Student: The target is a lipocalin-like domain-containing protein from a Methylococcaceae bacterium.
Target sequence: MKFIKLIIITSLMVPFTANAETALNQSDILGSWNLNWEANNPTGEGANSGSNFETTWSFKSDGSMTSSSINFDPNTRVKNFSATLKYRIEDGKLIKQVAPGRSTEDSCAAVEMNGSDLLLKCRFRYFSLTKK
Starting binder sequence: MVKLLEAGKYGEYVIVDIEDEDGNEYILYKNLKDGAYVASIRGGSFTDFDDASDEMKEIAKKAAKKYQ

The predicted pose of the binder on its target:
């Protein structure tokens, strides 16, 4: 009777691919966030950097959020603008209105989330956020 | 071709959803009192949109007339 020491078939562990989305809970998103950039790509290439405005997204526990922009350009006609939108967390994603009173919703996955930084992938658009 | 997607009233504004030739979805807030435009792309940052193309402005003006 012979024991065959078979050399390990090295199971090539296929490395896990890195593009896992993080499931959101409402507690992850509550409060106020600075919108750092938005773009149709995940890196912010071509984002409107250097613009003279700031945008804050604020999420409340009642399922409402505000998007507020302040424009510092002295030549703008509208210095401040804000809209209130409905949102919810559904299946680990942020579901939000794109504008007040619309039935059209955006669905956003968290593709990066670390402490105070969040990168959302929505339909066609990425939003980079930092917690205030 | 620029397309009207939706329009509706929001306070002193009319919100007009427009798709441009490249498929970018603009949400225009046209002020009914002073004609000022504020825009976002899919609910992002609000910026002045006074430099929008004549075609987009004309579509927004026509859509807003229903709410005057």
């Amino acid at each position: 009777m012979k024991f065959i020491k078979l050399i390990i078939i090295t199971s090539l562990m296929v490395p896990f691919t890195a593009n896992a989305e993080t499931a959101l809970n409402q507690s992850d998103i509550l409060g106020s966030w600075n919108l750092n950039w938005e773009a149709n790509n995940p890196t912010g290439e071509g984002a409107n950097s250097g613009s003279n405005f700031e945008t804050t997204w604020s999420f409340k526990s009642d399922g409402s959020m505000t998007s507020s922009s302040i424009n510092f350009d002295p030549n703008t006609r509208v210095k401040n603008f804000s809209a209130t939108l409905k949102y919810r967390i559904e299946d680990g994603k942020l579901i939000k209105q794109v504008a007040p009173g619309r039935s059209t919703e955006d669905s956003c996955a968290a593709v990066e989330m670390n402490g105070s930084d969040l990168l959302l992938k929505c339909r066609f658009r990425y939003f980079s956020l930092t917690k205030k | 071709m620029v397309k009207l997607l939706e329009a509706g009233k929001y306070g002193e504004y009319v919100i007009v959803d427009i798709e441009d030739e490249d498929g970018n979805e603009y949400i225009l807030y046209k002020n009914l009192k002073d004609g000022a435009y504020v825009a976002s792309i899919r609910g992002g940052s609000f910026t002045d949109f006074d430099d929008a193309s004549d075609e987009m402005k004309e579509i927004a003006k026509k859509a807003a007339k229903k709410y005057q």
Every structure and outcome here is a computer prediction, with no experiment behind it. The first variant is Ser45Met/Asp50Tyr, both edits in loops after the binder's strand 4. How does it fare?

Tutor: It is disfavored by the calculation, so the starting sequence remains the working design. Ser45 hydrogen-bonds to the target's Glu38 and Thr55 and rests against Phe53. Met45 keeps the backbone hydrogen bond to Glu38 but leans on Leu35, Trp37, Glu38, Asn48 and Ser49 instead. Asp50 has a salt bridge with the target's Arg77, while Tyr50 finds no lasting partner. Perhaps methionine is too bulky for this spot, though the paired edits can't be separated.

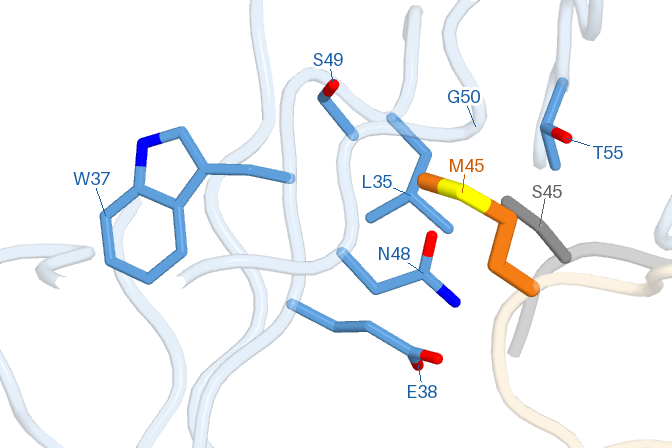
Close-up of Ser45Met, with the old side chain gray, the new one orange and target residues such as Leu35, Trp37 and Glu38 blue. Dashes in these pictures mark polar contacts in a single prediction; the description keeps to bonds found in a majority of the models.

Student: Next is Tyr10Leu/Ala36Pro, one edit in strand 1 and one in strand 4.

Tutor: Computed binding goes down sharply, and the working design stands. Tyr10 lies against the target's Pro100, and Ala36 only grazes Arg77 and Val78. The model can't place the variant reliably, so its new contacts can't be read. Proline lacks the backbone N-H that strands use for pairing, so Pro36 may disturb strand 4, but losing the Tyr10 aromatic ring could matter too.

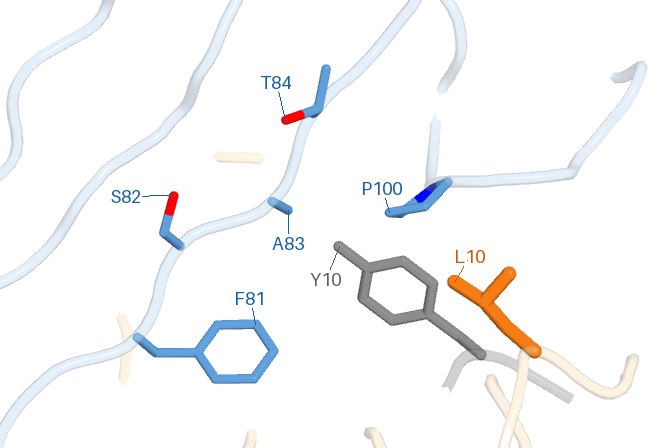
Close-up of Tyr10Leu near the target's Phe81, Ser82, Ala83 and Pro100.

Student: What about Ala7Gly/Val38Leu, again in strands 1 and 4?

Tutor: Predicted affinity is much lower, so neither edit is kept. Ala7 just grazes the target's Arg102, whereas Val38 sits against Val78 and Phe81. Once more there is no dependable pose to compare. Glycine is more flexible than alanine and might loosen strand 1, but the old contacts alone don't explain so large a drop.

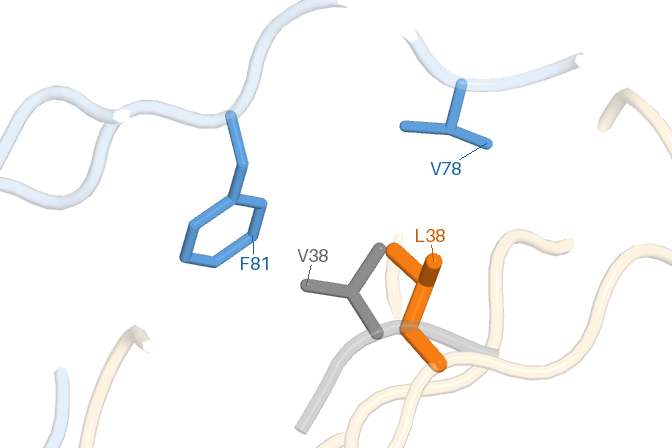
Close-up of Val38Leu beside the target's Val78 and Phe81.

Student: Now four edits at once: Gly8Asp in strand 1, Asn31Ile in strand 3, Val38Ile in strand 4 and Arg42Gly in the loop that follows.

Tutor: This variant is favored by the calculation, and all four edits enter the working design. Gly8 only brushes the target's Arg102; Asp8 forms a salt bridge with it. Asn31 has no lasting contact, while Ile31 joins residue 38 against Val78 and Phe81, where Ile38 keeps valine's contacts. Arg42 gives up a salt bridge with Asp106, a hydrogen bond to the backbone of Arg123 and packing on Phe124, leaving Gly42 with only glancing contacts. Elsewhere, Asn24 and Glu25 now pack on Phe124, and Asp50 loses its salt bridge with Arg77. A likely reason for the gain is that an acid suits Arg102 and greasy side chains suit Val78 and Phe81, though no single edit is isolated.

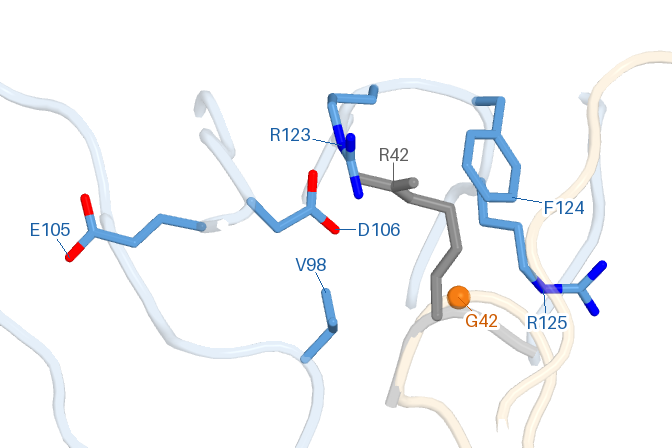
Close-up of Arg42Gly near the target's Asp106, Arg123 and Phe124.

Student: Take Asn24Gly/Gly42Arg, which alters strand 3 and puts arginine back at 42.

Tutor: Computed binding goes down by a wide margin, so Asn24 and Gly42 stay. Asn24 hydrogen-bonds to the target's Asn40 and packs on Phe124; Gly24 merely grazes Phe124. Arg42 doesn't recover its old salt bridge. Its backbone hydrogen-bonds to Lys96 and its side chain packs on Val98, close to Arg123. Two positive charges so near each other probably repel, but the loss at 24 may contribute.

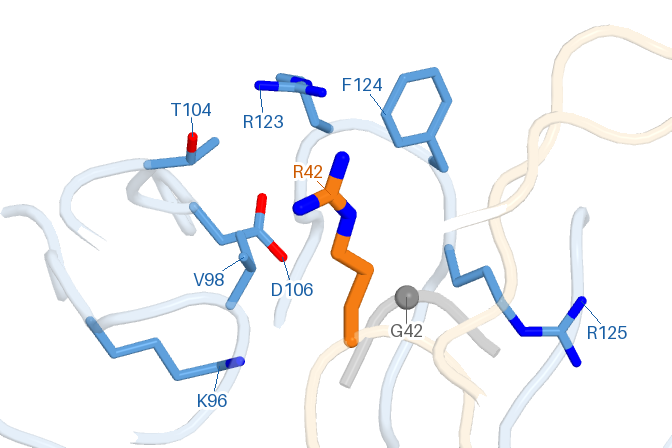
Close-up of Gly42Arg near the target's Lys96, Val98 and Arg123.

Student: And Asp8Trp/Gly42Tyr, with a large aromatic at each position?

Tutor: Predicted affinity is lower, and the working design is unchanged. Asp8 trades its salt bridge with the target's Arg102 for Trp8's packing on Ala99 and Arg102, plus a side-chain hydrogen bond to the backbone of Pro100. Gly42 has only light contacts, while Tyr42 packs on Val98, Asp106 and Phe124 and hydrogen-bonds to Arg123. Yet Ile15 loses its backbone hydrogen bond to Arg102. Neutral tryptophan can't replace aspartate's charge, which may outweigh the added contacts.

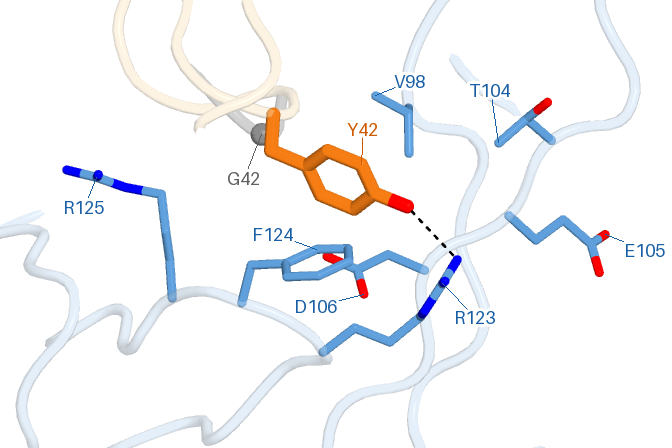
Close-up of Gly42Tyr near the target's Val98, Asp106, Arg123 and Phe124.

Student: Consider Ile27Phe/Gly35Lys, in strands 3 and 4.

Tutor: The calculation strongly disfavors it, so both edits are dropped. Ile27 packs on the target's Val98, and Phe27 reaches Ala99 as well. Position 35 grazes Arg77 with either residue. Away from the edits, Asn24 loses its hydrogen bond to Asn40, while Asp48 gains one to Thr76. Lysine brings a positive charge near Arg77, a plausible penalty, but the contacts don't account for the size of the fall.

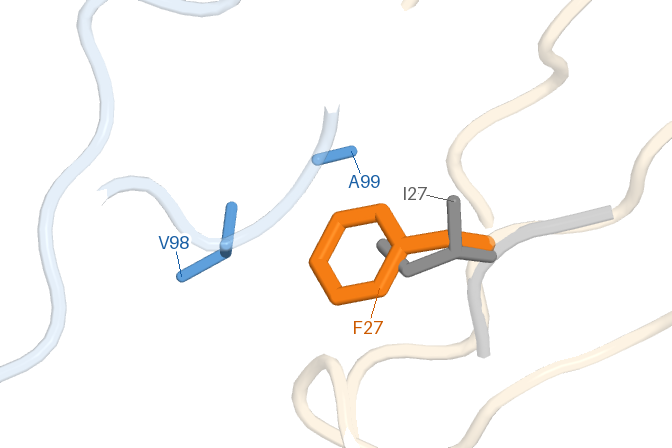
Close-up of Ile27Phe beside the target's Val98 and Ala99.

Student: Here is another group of four: Ala36Ile and Ile41Glu in strand 4, then Gly42Leu and Phe46Trp in the loop.

Tutor: Computed binding goes down heavily, and none of the four is carried forward. In the working design Ala36 packs on the target's Arg77, Ile41 on Arg125, and Gly42 makes only passing contact. Phe46 is much busier: it packs on Ser67, Ser69, Phe81, Ser82 and Ala83, with backbone hydrogen bonds to Ser69 and Asn71. No trustworthy pose emerges for the variant. Tryptophan may simply be too large for phenylalanine's site, but any of the other edits could share the blame.

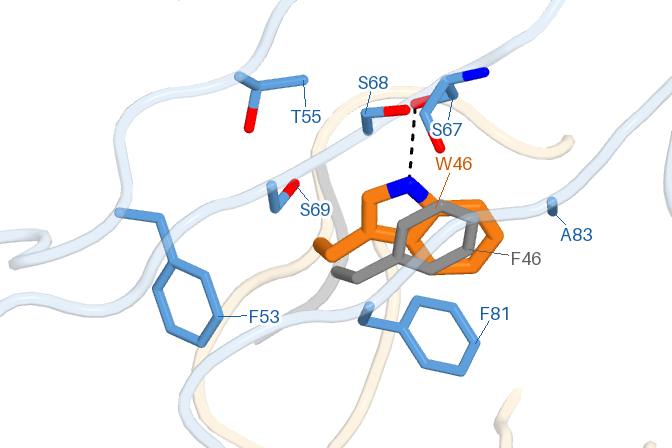
Close-up of Phe46Trp among the target's Phe53, Ser67, Ser69, Phe81 and Ala83.

Student: How about Asn24Trp/Phe46Gln, which makes 24 aromatic and 46 polar?

Tutor: Predicted affinity is far lower, so the working design holds. Trp24 gains packing on the target's Asn40 and Arg125 and keeps Phe124, but gives up asparagine's hydrogen bond to Asn40. Gln46 packs on Phe53, Ser69 and Phe81 and hydrogen-bonds to Ser69, yet loses phenylalanine's packing on Ser67, Ser82 and Ala83 and its backbone hydrogen bonds. Glutamine is a poor stand-in for a greasy aromatic ring, which may explain part of the drop.

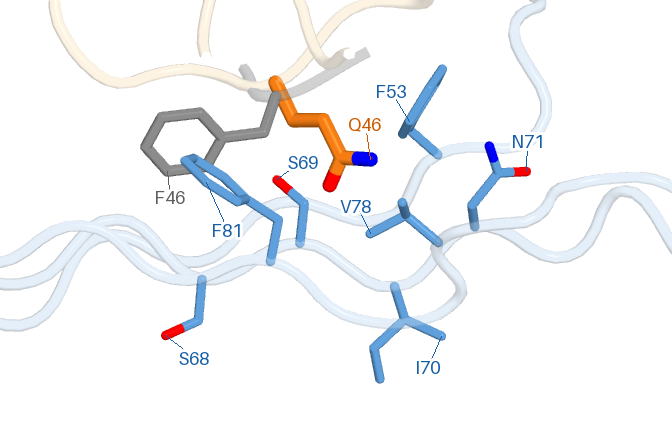
Close-up of Phe46Gln near the target's Phe53, Ser69 and Phe81.

Student: Then Asp17Leu/Phe46Ile, in strand 2 and the loop.

Tutor: This one is also strongly disfavored by the calculation, and Asp17 and Phe46 remain. Asp17 has a salt bridge with the target's Arg102, and Phe46 has the broad packing already described. The variant's pose is too uncertain to show what replaces them. Leucine has no charge to offer Arg102, so losing that pairing is a reasonable suspect, alongside the loss of the ring at 46.

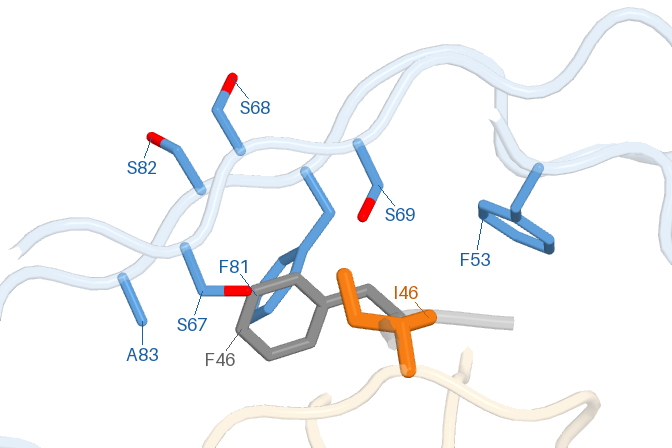
Close-up of Phe46Ile among the target's Ser67, Ser69, Phe81, Ser82 and Ala83.

Student: What does Tyr13Asn/Ser45Ala do, in strand 2 and the loop?

Tutor: Computed binding goes up, and both edits join the working design. Asn13 still packs on the target's Phe81, as Tyr13 does. Ala45 keeps the backbone hydrogen bond to Glu38 and the packing on Thr55, but loses serine's other hydrogen bonds to Glu38 and Thr55 and its contact with Phe53. Meanwhile, Ile38 picks up Phe53, and the backbone of Gly43 hydrogen-bonds to Lys96. Alanine's small size may suit position 45, though the contacts don't settle which edit helps.

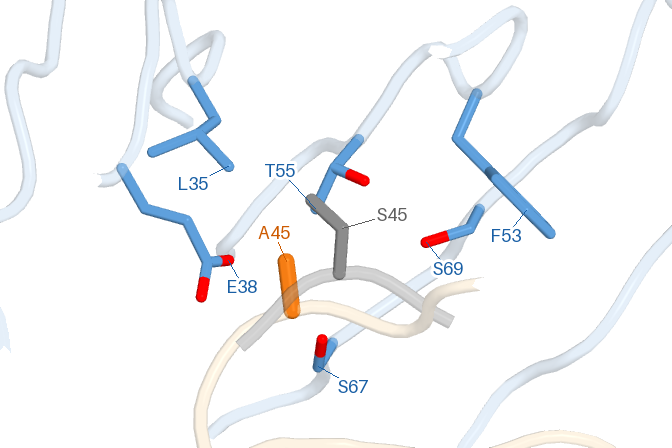
Close-up of Ser45Ala near the target's Glu38, Phe53 and Thr55.

Student: Glu6Asp/Asp48Glu swaps one acid for another at two positions. What happens?

Tutor: Predicted affinity is much lower, so Glu6 and Asp48 stay. Asp6 retains both the packing on the target's Arg102 and the salt bridge with it. Asp48 only skims Phe53, Asn71 and Thr76, whereas Glu48 packs on Thr76 and Arg77 and hydrogen-bonds to the backbone of Arg77. On the debit side, Asn13 loses Phe81, Ala36 loses Arg77 and Ile38 loses Phe53. The local contacts look no poorer, so they don't explain the result.

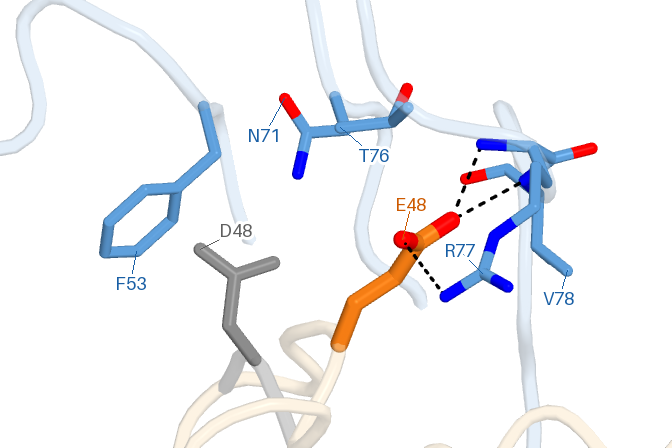
Close-up of Asp48Glu near the target's Phe53, Thr76 and Arg77.

Student: Next comes Ile31Leu/Tyr37Gly, in strands 3 and 4.

Tutor: The calculation disfavors it by a large margin; the working design keeps Ile31 and Tyr37. Leu31 still packs on the target's Phe81 but loses Val78. Tyr37 only touches Val78 lightly, and Gly37 has no stable contact at all. Asn13 also loses Phe81, and Ala36 loses Arg77. Glycine's flexibility may loosen strand 4, though the change at 31 can't be ruled out.

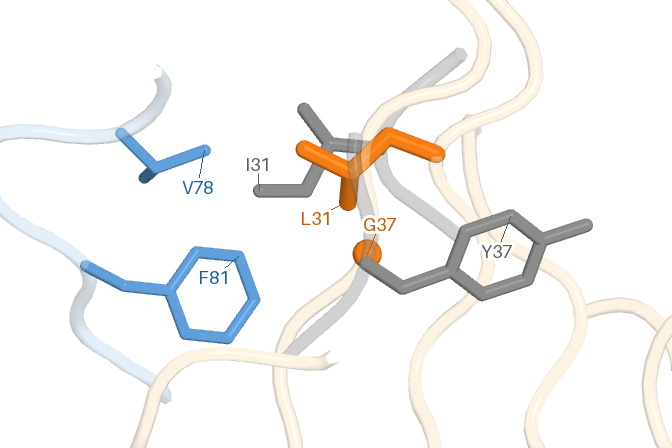
Close-up of Ile31Leu and Tyr37Gly near the target's Val78 and Phe81.

Student: Gly23Phe/Asn24Met changes two neighbors in strand 3. What is the prediction?

Tutor: Computed binding goes down severely, and neither edit is retained. Gly23 lightly touches the target's Phe124, and Asn24 packs on it. The variant has no pose firm enough to interpret. Two bulkier side chains may crowd the area around Phe124, but that is only a guess.

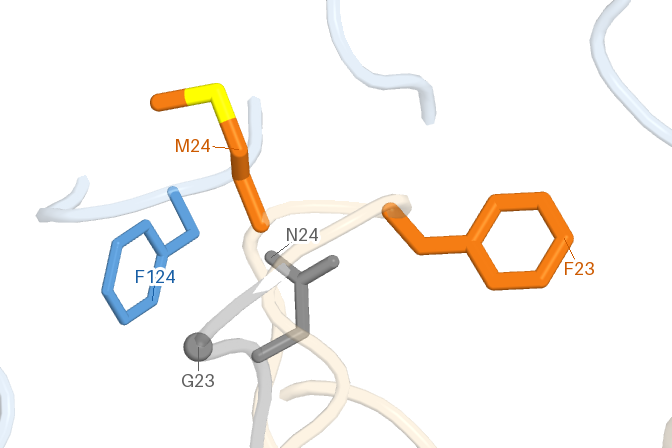
Close-up of Gly23Phe and Asn24Met beside the target's Phe124.

Student: Glu6Pro/Asp48Glu pairs proline in strand 1 with the glutamate seen before at 48.

Tutor: Predicted affinity is again far lower, leaving the working design as it is. Glu6 packs on the target's Arg102 and forms a salt bridge with it; Asp48 has only weak contacts. With no reliable pose, the replacements can't be judged. Proline can neither pair in a strand as glutamate does nor offer a charge to Arg102, a likely problem, but Asp48Glu may contribute as well.

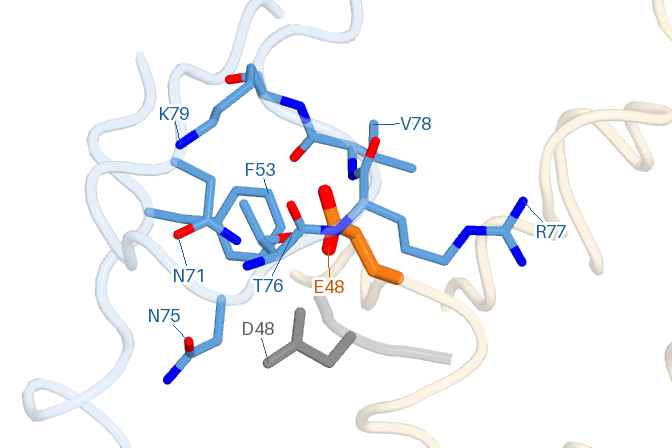
Close-up of Asp48Glu, with the variant laid onto the earlier design's pose, near the target's Phe53, Thr76 and Arg77.

Student: Now Glu6Lys/Asp34Asn, which removes a negative charge from strand 1 and another from a loop.

Tutor: It is favored by the calculation, and both edits are carried forward. Glu6 has a salt bridge with the target's Arg102; Lys6 still packs on that residue, despite their like charges. Asn34 keeps Asp34's backbone hydrogen bond to Arg77. The contacts don't explain the gain. Possibly the lost pairing matters little because Asp8 and Asp17 already serve Arg102.

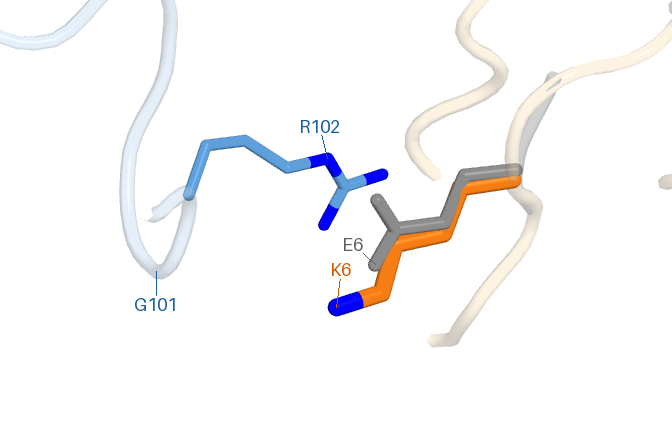
Close-up of Glu6Lys near the target's Gly101 and Arg102.

Student: With every variant covered, which design comes out on top?

Tutor: The working design after Glu6Lys/Asp34Asn is the overall best, and its predicted affinity is far higher than the starting design's.
Final binder sequence: MVKLLKADKYGENVIVDIEDEDGNEYILYKILKNGAYIASIGGGAFTDFDDASDEMKEIAKKAAKKYQ

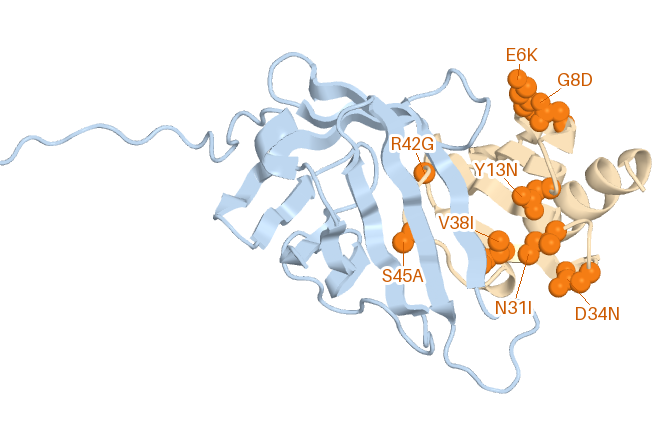
The whole final complex, with the target pale blue, the binder pale orange and the side chains that differ from the start shown as orange spheres.

Student: So what does this target want from a binder?

Tutor: The predictions favor acids facing the target's Arg102, at positions 8 and 17. Position 6 is less strict, since lysine is accepted there. Around Val78 and Phe81 they favor greasy side chains: isoleucine at 31 and 38, with Tyr29 nearby. Tyr10 and Ile15 cover Pro100. Phe46 looks like an anchor, as the variants with tryptophan, glutamine or isoleucine there all fall far, though each carries other edits.

Small residues suit the loop: alanine or serine at 45 rather than methionine, and glycine at 42, where arginine, tyrosine and leucine all appear in losing variants. Asparagine is the safe choice at 24, and aspartate at 48. It seems wise to avoid proline in strands 1 and 4, and extra positive charge near Arg77 or Arg123. Because edits are always tested together, these remain leanings, not rules.